The target is a Mov34/MPN/PAD-1 family protein from Pseudomonadota.

Target sequence: MSILWIEERAVDGINAEACRAYPQETGGILVGYIADGELPVVVTVVGPGPDAVHQRDRFQPDHAWQCERLDELYDRSAGVLVYLGDWHTHPDGSPQMSWLDRKTIRAIARHAPAQCAQPLMLIGGGSPGGWQWVGHRFRSERLLGMLIFCEVLEVRRFRPPEEMLFEYETDYEGWPRRSEG

Starting minibinder sequence: MSEEEKEERAFFRVNFLMAKLRKLLKRNDEEEAIRKARRLIKRLKFSDSEREYLRTLMERKGYSEDFIRSVLA

A model of the two together, with the target as the first chain:
């Protein structure tokens, strides 16, 4: 089973946002680079944005806000940090992909401007105190998208070496300052 | 530091360098990209084993021997 590496502060961020939005869905963007062995390294995450729509079974991100944060991360990292995929939650549910999730990840893979042929989807299932995060990666499709094949990735946390914090620019905000709540 | 922690440290340092190198080549001519990469390798004080790991990754990505030698000079 392949690995999805994620920076521990990014994990703390998605857990905090998952708890904040519960029992509603939330999500965001995974940002980082691809390491040796096609291993994704998620350096930071972008949250839902202030104008996102959160419902128990539906999440619509603040797309314009997220794109602005992506542009900032890309520029500040001199192009090293790029879009890797999406993350979202299934409150009181499992971290497995639904059919709709599979169609969504296929659409991302086919979206040429994203330049991300094998996007990730990091899904959190559960509730406050017990979020389980499982990584998924689009691999292929058959029968014109009727069969969508994704790889399950084991999520592993990492703490960047201290000397790399400045090179990762990890102190720039991957989240907006959260309004109260 | 445990052996596992040392290997993890090297993994992230070397793979970040690989990602950076790809972008340096997109944003600069080759000679300037090499100079900037060498400066970063020295600033981060890559060990001999990290330099060897970096060399291996550059070979896998299809960089020429002359380019690899220049970056690791």
């Amino acid at each position: 089973m392949s690995i999805l590496w994620i920076e521990e502060r990014a994990v703390d961020g998605i857990n905090a946002e998952a708890c904040r939005a519960y029992p509603q869905e939330t999500g965001g963007i995974l940002v980082g680079y691809i390491a040796d062995g096609e291993l994704p390294v998620v350096v930071t995450v972008v949250g839902p944005g202030p104008d996102a729509v959160h419902q128990r079974d539906r999440f619509q991100p603040d797309h314009a806000w997220q794109c602005e944060r992506l542009d900032e991360l890309y520029d500040r990292s001199a192009g090293v940090l790029v879009y890797l995929g999406d993350w979202h939650t299934h409150p009181d549910g499992s971290p497995q992909m639904s059919w709709l999730d599979r169609k969504t990840i296929r659409a991302i893979a086919r979206h040429a401007p994203a330049q991300c042929a094998q996007p990730l989807m990091l899904i959190g299932g559960g509730s406050p105190g017990g979020w389980q995060w499982v990584g998924h990666r689009f691999r292929s499709e058959r029968l014109l998208g009727m069969l969508i094949f994704c790889e399950v990735l084991e999520v592993r946390r990492f703490r960047p070496p201290e000397e790399m914090l400045f090179e990762y620019e990890t102190d720039y905000e991957g989240w907006p300052r959260r309004s109260e709540g | 530091m445990s052996e596992e922690e040392k290997e993890e440290r090297a993994f992230f340092r070397v793979n970040f360098l690989m990602a950076k190198l790809r972008k340096l080549l997109k944003r600069n001519d080759e000679e300037e990209a090499i100079r900037k990469a060498r400066r970063l390798i020295k600033r981060l004080k890559f060990s001999d084993s990290e330099r060897e790991y970096l060399r291996t990754l550059m070979e896998r990505k299809g960089y020429s021997e002359d380019f690899i030698r220049s970056v690791l000079a």

All structures and effects described here come from computation, and none has been measured in an experiment.

## Variant 1: positions 15 and 16

Asn15 to Ile and Phe16 to Ile both fall in the binder's first helix. In the starting design, our first reference, Asn15 touches target Ala35 and hydrogen bonds to the backbone of Asp36, while Phe16 lies among target Tyr33, Val80, Met164, Glu167 and Tyr168.

The variant ranks far lower and cannot be placed reliably on the target. Isoleucine has neither the amide's hydrogen bonding nor the ring's reach, so either change could be responsible.

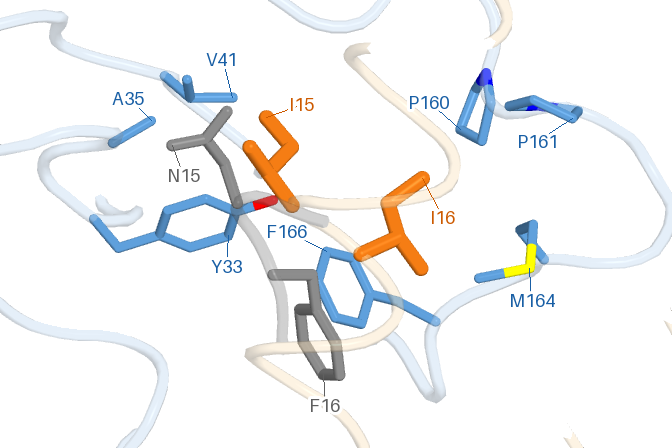
Asn15 to Ile and Phe16 to Ile near target Tyr33, Ala35 and Met164, with old side chains in gray, new ones in orange and target residues in blue. These views use one predicted model apiece and draw its polar contacts as dashes; a bond that most other predictions lack is treated as absent in the text.

## Variant 2: position 19

Ala19 to Asn enlarges a small first-helix residue that rests against target Tyr33.

Predicted binding is weaker. Asn19 still touches Tyr33, but the binder's Phe16 no longer does. A larger, polar side chain probably crowds a spot where a methyl group fits comfortably.

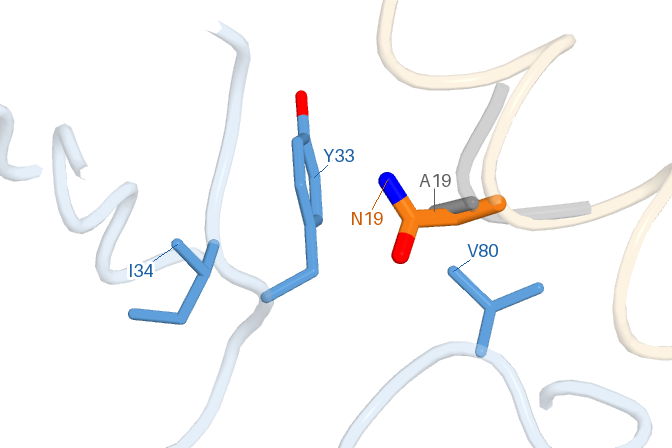
Ala19 to Asn, with target Tyr33, Ile34 and Val80.

## Variant 3: positions 11 and 60

Phe11 to Leu is paired with Arg60 to Ile. Phe11, in the first helix, covers target Ala35 and Leu39. Arg60, in the third, forms a salt bridge with target Asp36.

This pair ranks far lower, and the prediction yields no trustworthy binding arrangement. Less hydrophobic coverage and the loss of a charge partner for Asp36 are both plausible causes.

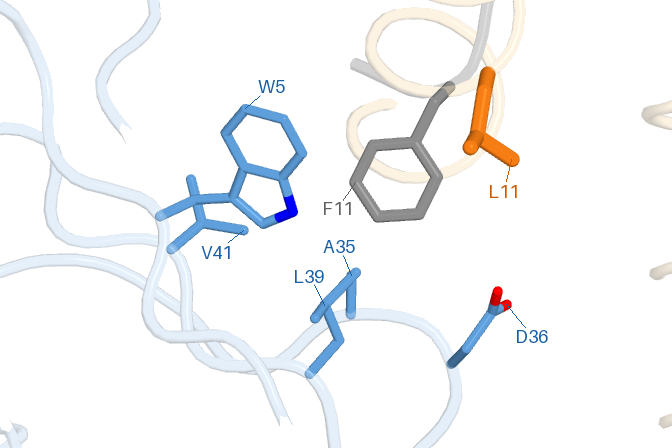
Phe11 to Leu, with target Trp5, Ala35, Asp36 and Leu39.

## Variant 4: position 16

Phe16 to Arg puts a charge in place of the ring that contacts target Tyr33, Val80, Met164, Glu167 and Tyr168.

The result ranks lower than the reference. Arg16 keeps touching Tyr33, Met164 and Tyr168, and even hydrogen bonds to Tyr168, but it loses Val80 and Glu167. The new bond probably cannot repay the cost of bringing a charged group into largely hydrophobic surroundings.

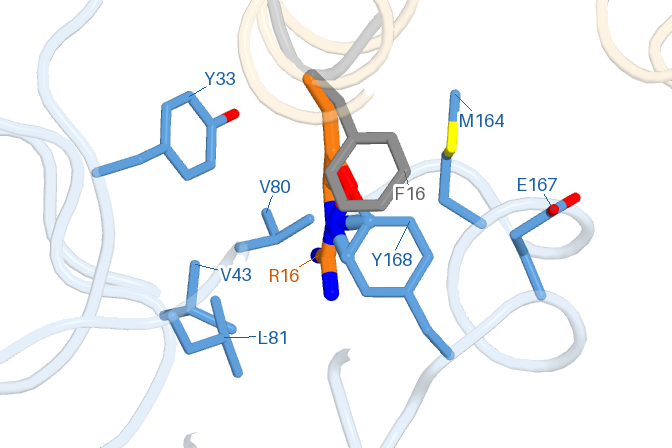
Phe16 to Arg, with target Tyr33, Val80, Met164, Glu167 and Tyr168.

## Variant 5: positions 12 and 20

Phe12 to Leu and Lys20 to Arg are both first-helix changes. Phe12 sits against Trp5, Val41 and Phe158 on the target's strands, and Lys20 touches target Val80.

Together they give weaker predicted binding. Leu12 reaches only Phe158. Arg20 keeps Val80 and adds a hydrogen bond to the target's Ser77 backbone, while binder Arg27 gains one to the Ala78 backbone. The poorer hydrophobic fit at position 12 is the likelier cause, though neither change is tested alone.

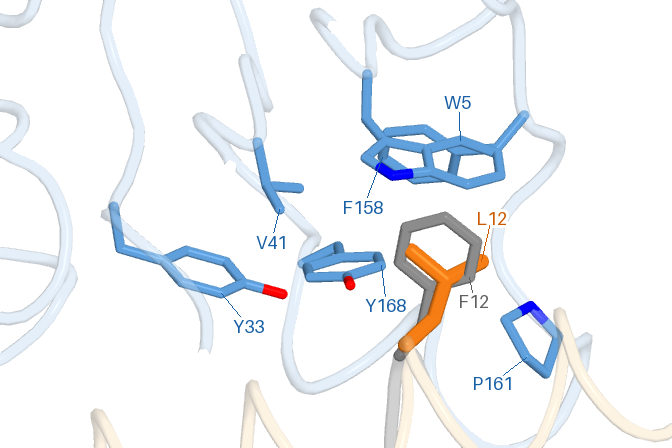
Phe12 to Leu, with target Trp5, Val41 and Phe158.

## Variant 6: position 48

Asp48 to Pro alters a third-helix residue that has no lasting contact with the target.

The ranking is essentially unchanged. Pro48 also stays clear of the target, which probably explains the tolerance. Elsewhere, binder Arg27 picks up hydrogen bonds to target Tyr74 and the Ala78 backbone, with no evident benefit.

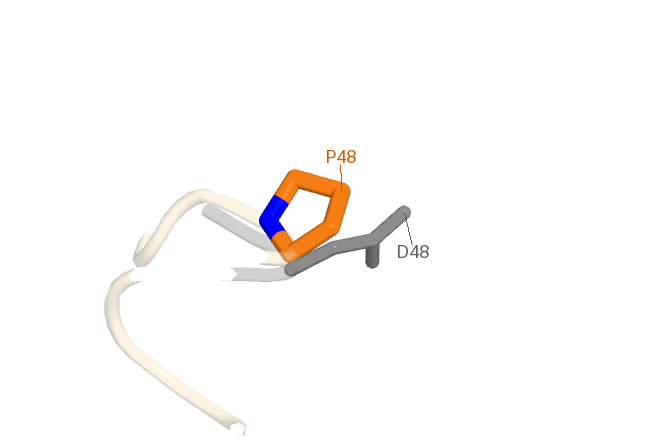
Asp48 to Pro, with no target residue near enough to be drawn.

## Variant 7: positions 8 and 23

Glu8 to Gln and Lys23 to Arg lie far apart along the first helix. Glu8 leans on target Trp5. Lys23 touches Gly79 and Val80 in a target loop and hydrogen bonds to the Gly79 backbone.

Predicted binding stays about the same. Gln8 maintains the Trp5 contact, suggesting that it needs no negative charge. Arg23 trades the Gly79 bond for bonds to Tyr74 and the Ala78 backbone, and touches Ala78 as well as Gly79 and Val80. The extra contacts bring no net gain in this pairing.

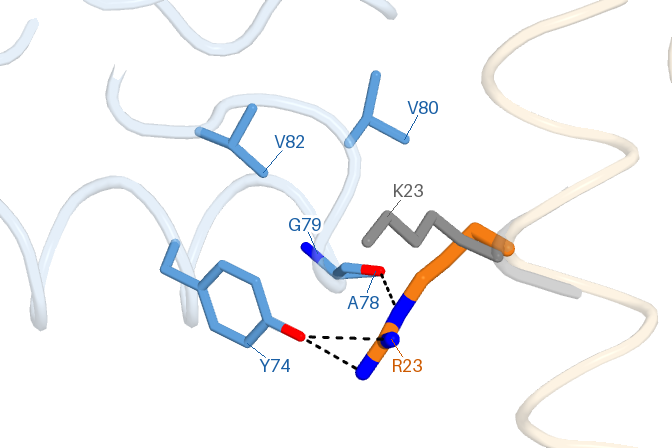
Lys23 to Arg, with target Tyr74, Ala78, Gly79 and Val80.

## Variant 8: position 23

Lys23 to Gln removes the charge from the residue that lies along target Gly79 and Val80 and bonds to the Gly79 backbone.

This variant ranks higher and becomes the reference. Gln23 preserves the same contacts, and binder Arg27 gains a hydrogen bond to the target's Ala78 backbone. That bond also appears in variants that do not improve, so the contacts alone don't explain the gain. A neutral amide may simply be less costly to shield from water beside this uncharged loop.

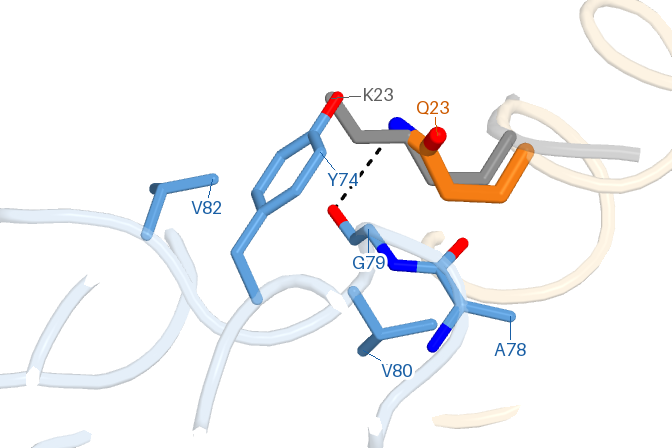
Lys23 to Gln, with target Ala78, Gly79 and Val80.

## Variant 9: positions 11 and 16

Phe11 to Gly and Phe16 to Gln replace the ring over target Ala35 and Leu39 and the ring surrounded by target Tyr33, Val80, Met164, Glu167 and Tyr168.

Predicted binding is far weaker, and the binder shifts on the target. Gly11 makes no stable contact, and Gln16 touches only Phe158 and Met164. Binder Glu8 leaves Trp5 for a salt bridge with Arg156, while binder Arg9 moves from Pro161 and Glu163 to Trp5 and the Arg157 backbone. Losing both rings probably removes much of what holds the helix in place, and glycine may also destabilize it.

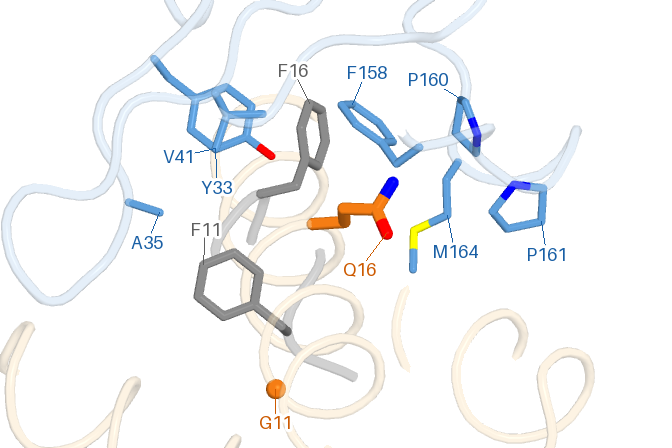
Phe11 to Gly and Phe16 to Gln, with target Tyr33, Ala35, Phe158 and Met164.

## Variant 10: positions 13 and 60

Arg13 to Lys and Arg60 to Lys both conserve positive charge. Arg13, in the first helix, touches target Pro161 and Met164 and forms a salt bridge with Glu163. Arg60 pairs with target Asp36.

Predicted binding is stronger, so both changes join Gln23 in the reference. Each lysine keeps its salt bridge and also nestles against its acidic partner. Binder Phe11 now reaches target Trp5, and Phe12 reaches Pro161. The slimmer side chains may let the helix settle closer, but their separate contributions are unknown.

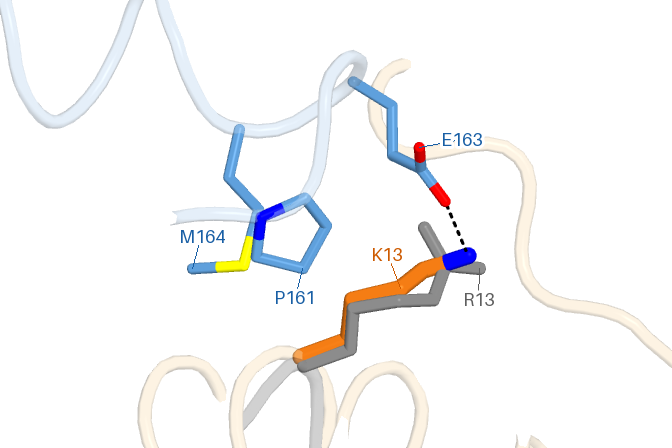
Arg13 to Lys, with target Pro161, Glu163 and Met164.

## Variant 11: positions 8 and 15

Glu8 to Ser shortens the side chain beside target Trp5. Asn15 to Met replaces the amide that touches target Ala35 and bonds to the Asp36 backbone.

The design ranks far lower. Ser8 falls out of contact, and Met15 keeps Ala35 but loses the hydrogen bond. Binder Phe11 also loses Trp5 and Ala35, and Phe12 loses Pro161, so this end of the interface seems to loosen. Both variants that replace Asn15 fare badly, although each carries a second change.

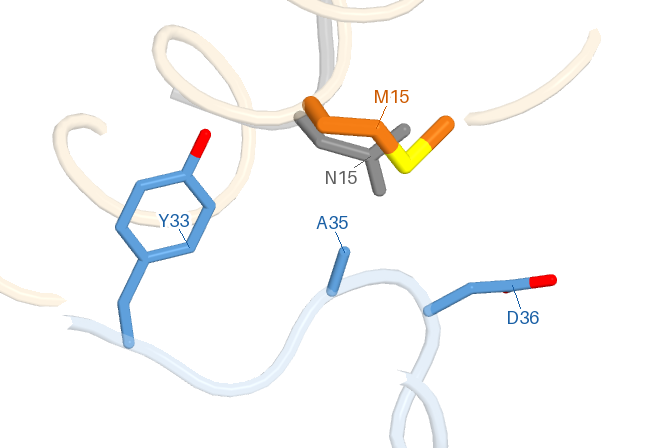
Asn15 to Met, with target Tyr33, Ala35 and Asp36.

## Variant 12: positions 16 and 60

Phe16 to Met comes with Lys60 to Arg, which restores the starting residue. In the current reference, Phe16 touches target Tyr33, Val80, Met164 and Glu167, and Lys60 lies against target Asp36 in a salt bridge.

The variant ranks about level with the reference. Met16 exchanges Val80 for Tyr168, and Arg60 retains only the salt bridge. Binder Phe12 gains contact with Tyr168, including a hydrogen bond from its own backbone, and Lys20 reaches Glu167. A long, flexible hydrophobic side chain apparently can stand in for the ring, at least in this combination.

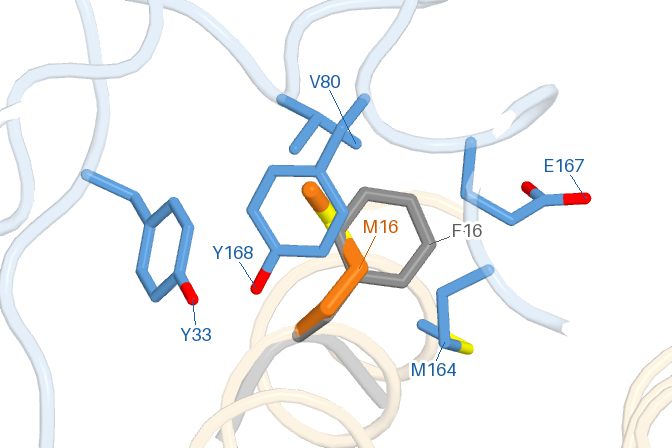
Phe16 to Met, with target Tyr33, Val80, Met164 and Tyr168.

## Variant 13: position 43

Arg43 to Lys changes a second-helix residue that forms a salt bridge with target Glu167.

There is little difference in predicted binding. Lys43 makes the same salt bridge, while binder Lys60 sits less snugly against target Asp36. Either positive side chain seems adequate here, and the reference keeps Arg43.

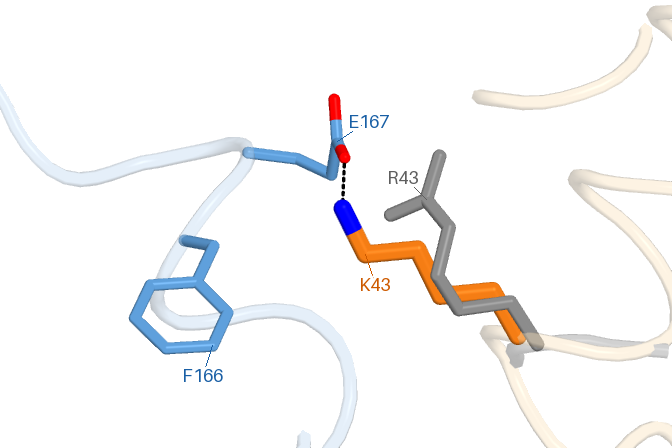
Arg43 to Lys, with target Phe166 and Glu167.

## Variant 14: positions 20 and 44

Lys20 to Gln is combined with Leu44 to Tyr. Lys20 touches target Val80, and Leu44, in the second helix, touches target Met164.

The combination ranks higher, and both changes enter the reference. Gln20 holds on to Val80. Tyr44 spreads across Glu163, Met164 and Glu167 and hydrogen bonds to Glu167. Binder Phe12 also gains contact with target Tyr168, including a backbone hydrogen bond. Tyrosine plausibly suits this mixed surface, offering a ring to the methionine and a hydroxyl to the acid, but Gln20 may share the credit.

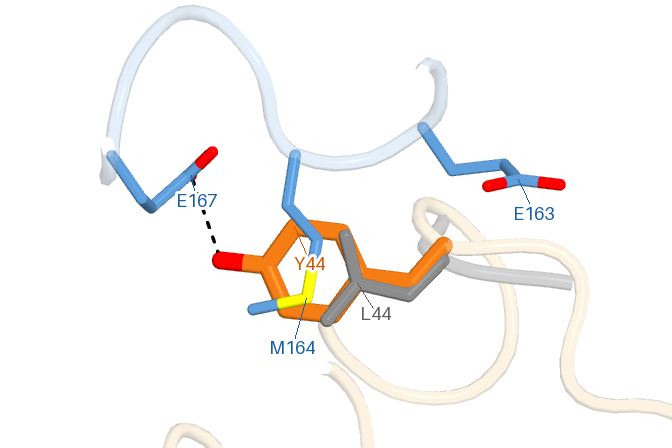
Leu44 to Tyr, with target Glu163, Met164 and Glu167.

## Variant 15: position 16

Phe16 to Tyr adds a hydroxyl to the ring, which now contacts target Tyr33, Val80, Met164, Glu167 and Tyr168.

Predicted binding is much the same, and Phe16 stays. Tyr16 has the same neighbors and forms no new hydrogen bond, suggesting that the ring does the work and the hydroxyl is merely accommodated.

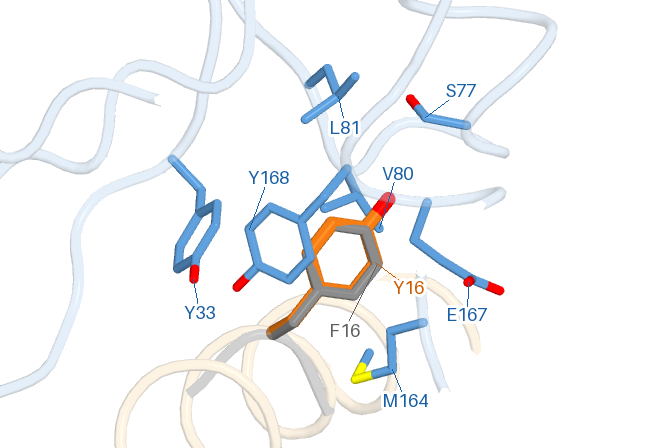
Phe16 to Tyr, with target Tyr33, Val80, Met164, Glu167 and Tyr168.

## Variant 16: position 27

Arg27 to Gln affects a first-helix residue that touches target Ala78 and hydrogen bonds to its backbone.

This one ranks alongside the reference and is not carried forward. Gln27 keeps the hydrogen bond but no longer rests against Ala78, and binder Gln23 loses its bond to target Gly79. The positive charge appears dispensable at this edge of the interface.

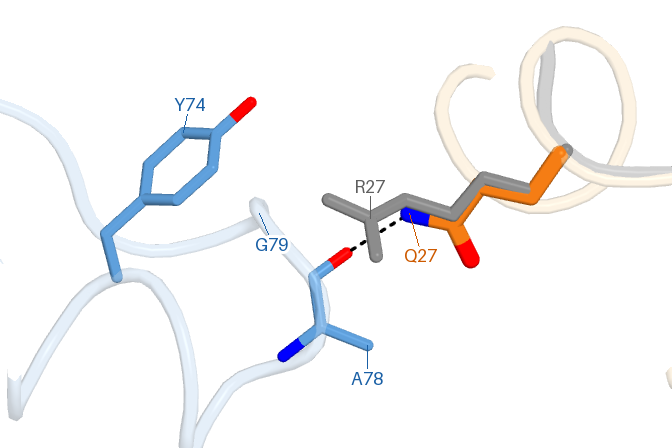
Arg27 to Gln, with target Tyr74, Ala78 and Gly79.

## What the predictions favor

The best design is variant 14, which carries Arg13 to Lys, Lys20 to Gln, Lys23 to Gln, Leu44 to Tyr and Arg60 to Lys. It ranks far higher than the start, and its interface is predicted with confidence.

Final sequence: MSEEEKEERAFFKVNFLMAQLRQLLKRNDEEEAIRKARRLIKRYKFSDSEREYLRTLMEKKGYSEDFIRSVLA

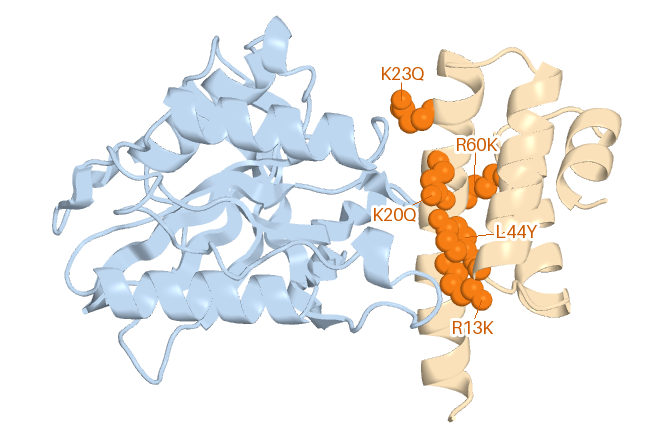
The final complex, with the target in pale blue, the binder in pale orange and side chains that differ from the start as orange spheres.

The predictions favor a first helix with large hydrophobic side chains at its center: Phe11 over target Trp5, Ala35 and Leu39, Phe12 against Trp5, Val41 and Phe158, and Phe16 between Tyr33, Val80 and the stretch from Met164 to Tyr168. Position 16 accepts tyrosine and apparently methionine. Nearby, they favor a small Ala19 against target Tyr33, Asn15 bonding to the Asp36 backbone, and a position 8 side chain long enough to reach Trp5.

Around that center, the favored design offers neutral glutamines at 20 and 23 to the target's Gly79 and Val80, lysines at 13 and 60 to Glu163 and Asp36, and Tyr44 to Met164 and Glu167. Positions 27, 43 and 48 tolerate the changes tried.

The clearest things to avoid are arginine at 16 and asparagine at 19. Shrinking the rings at 11 or 12, putting isoleucine or glutamine at 16, shortening Glu8, and making 15 or 60 hydrophobic also look unfavorable, though that evidence comes only from paired changes.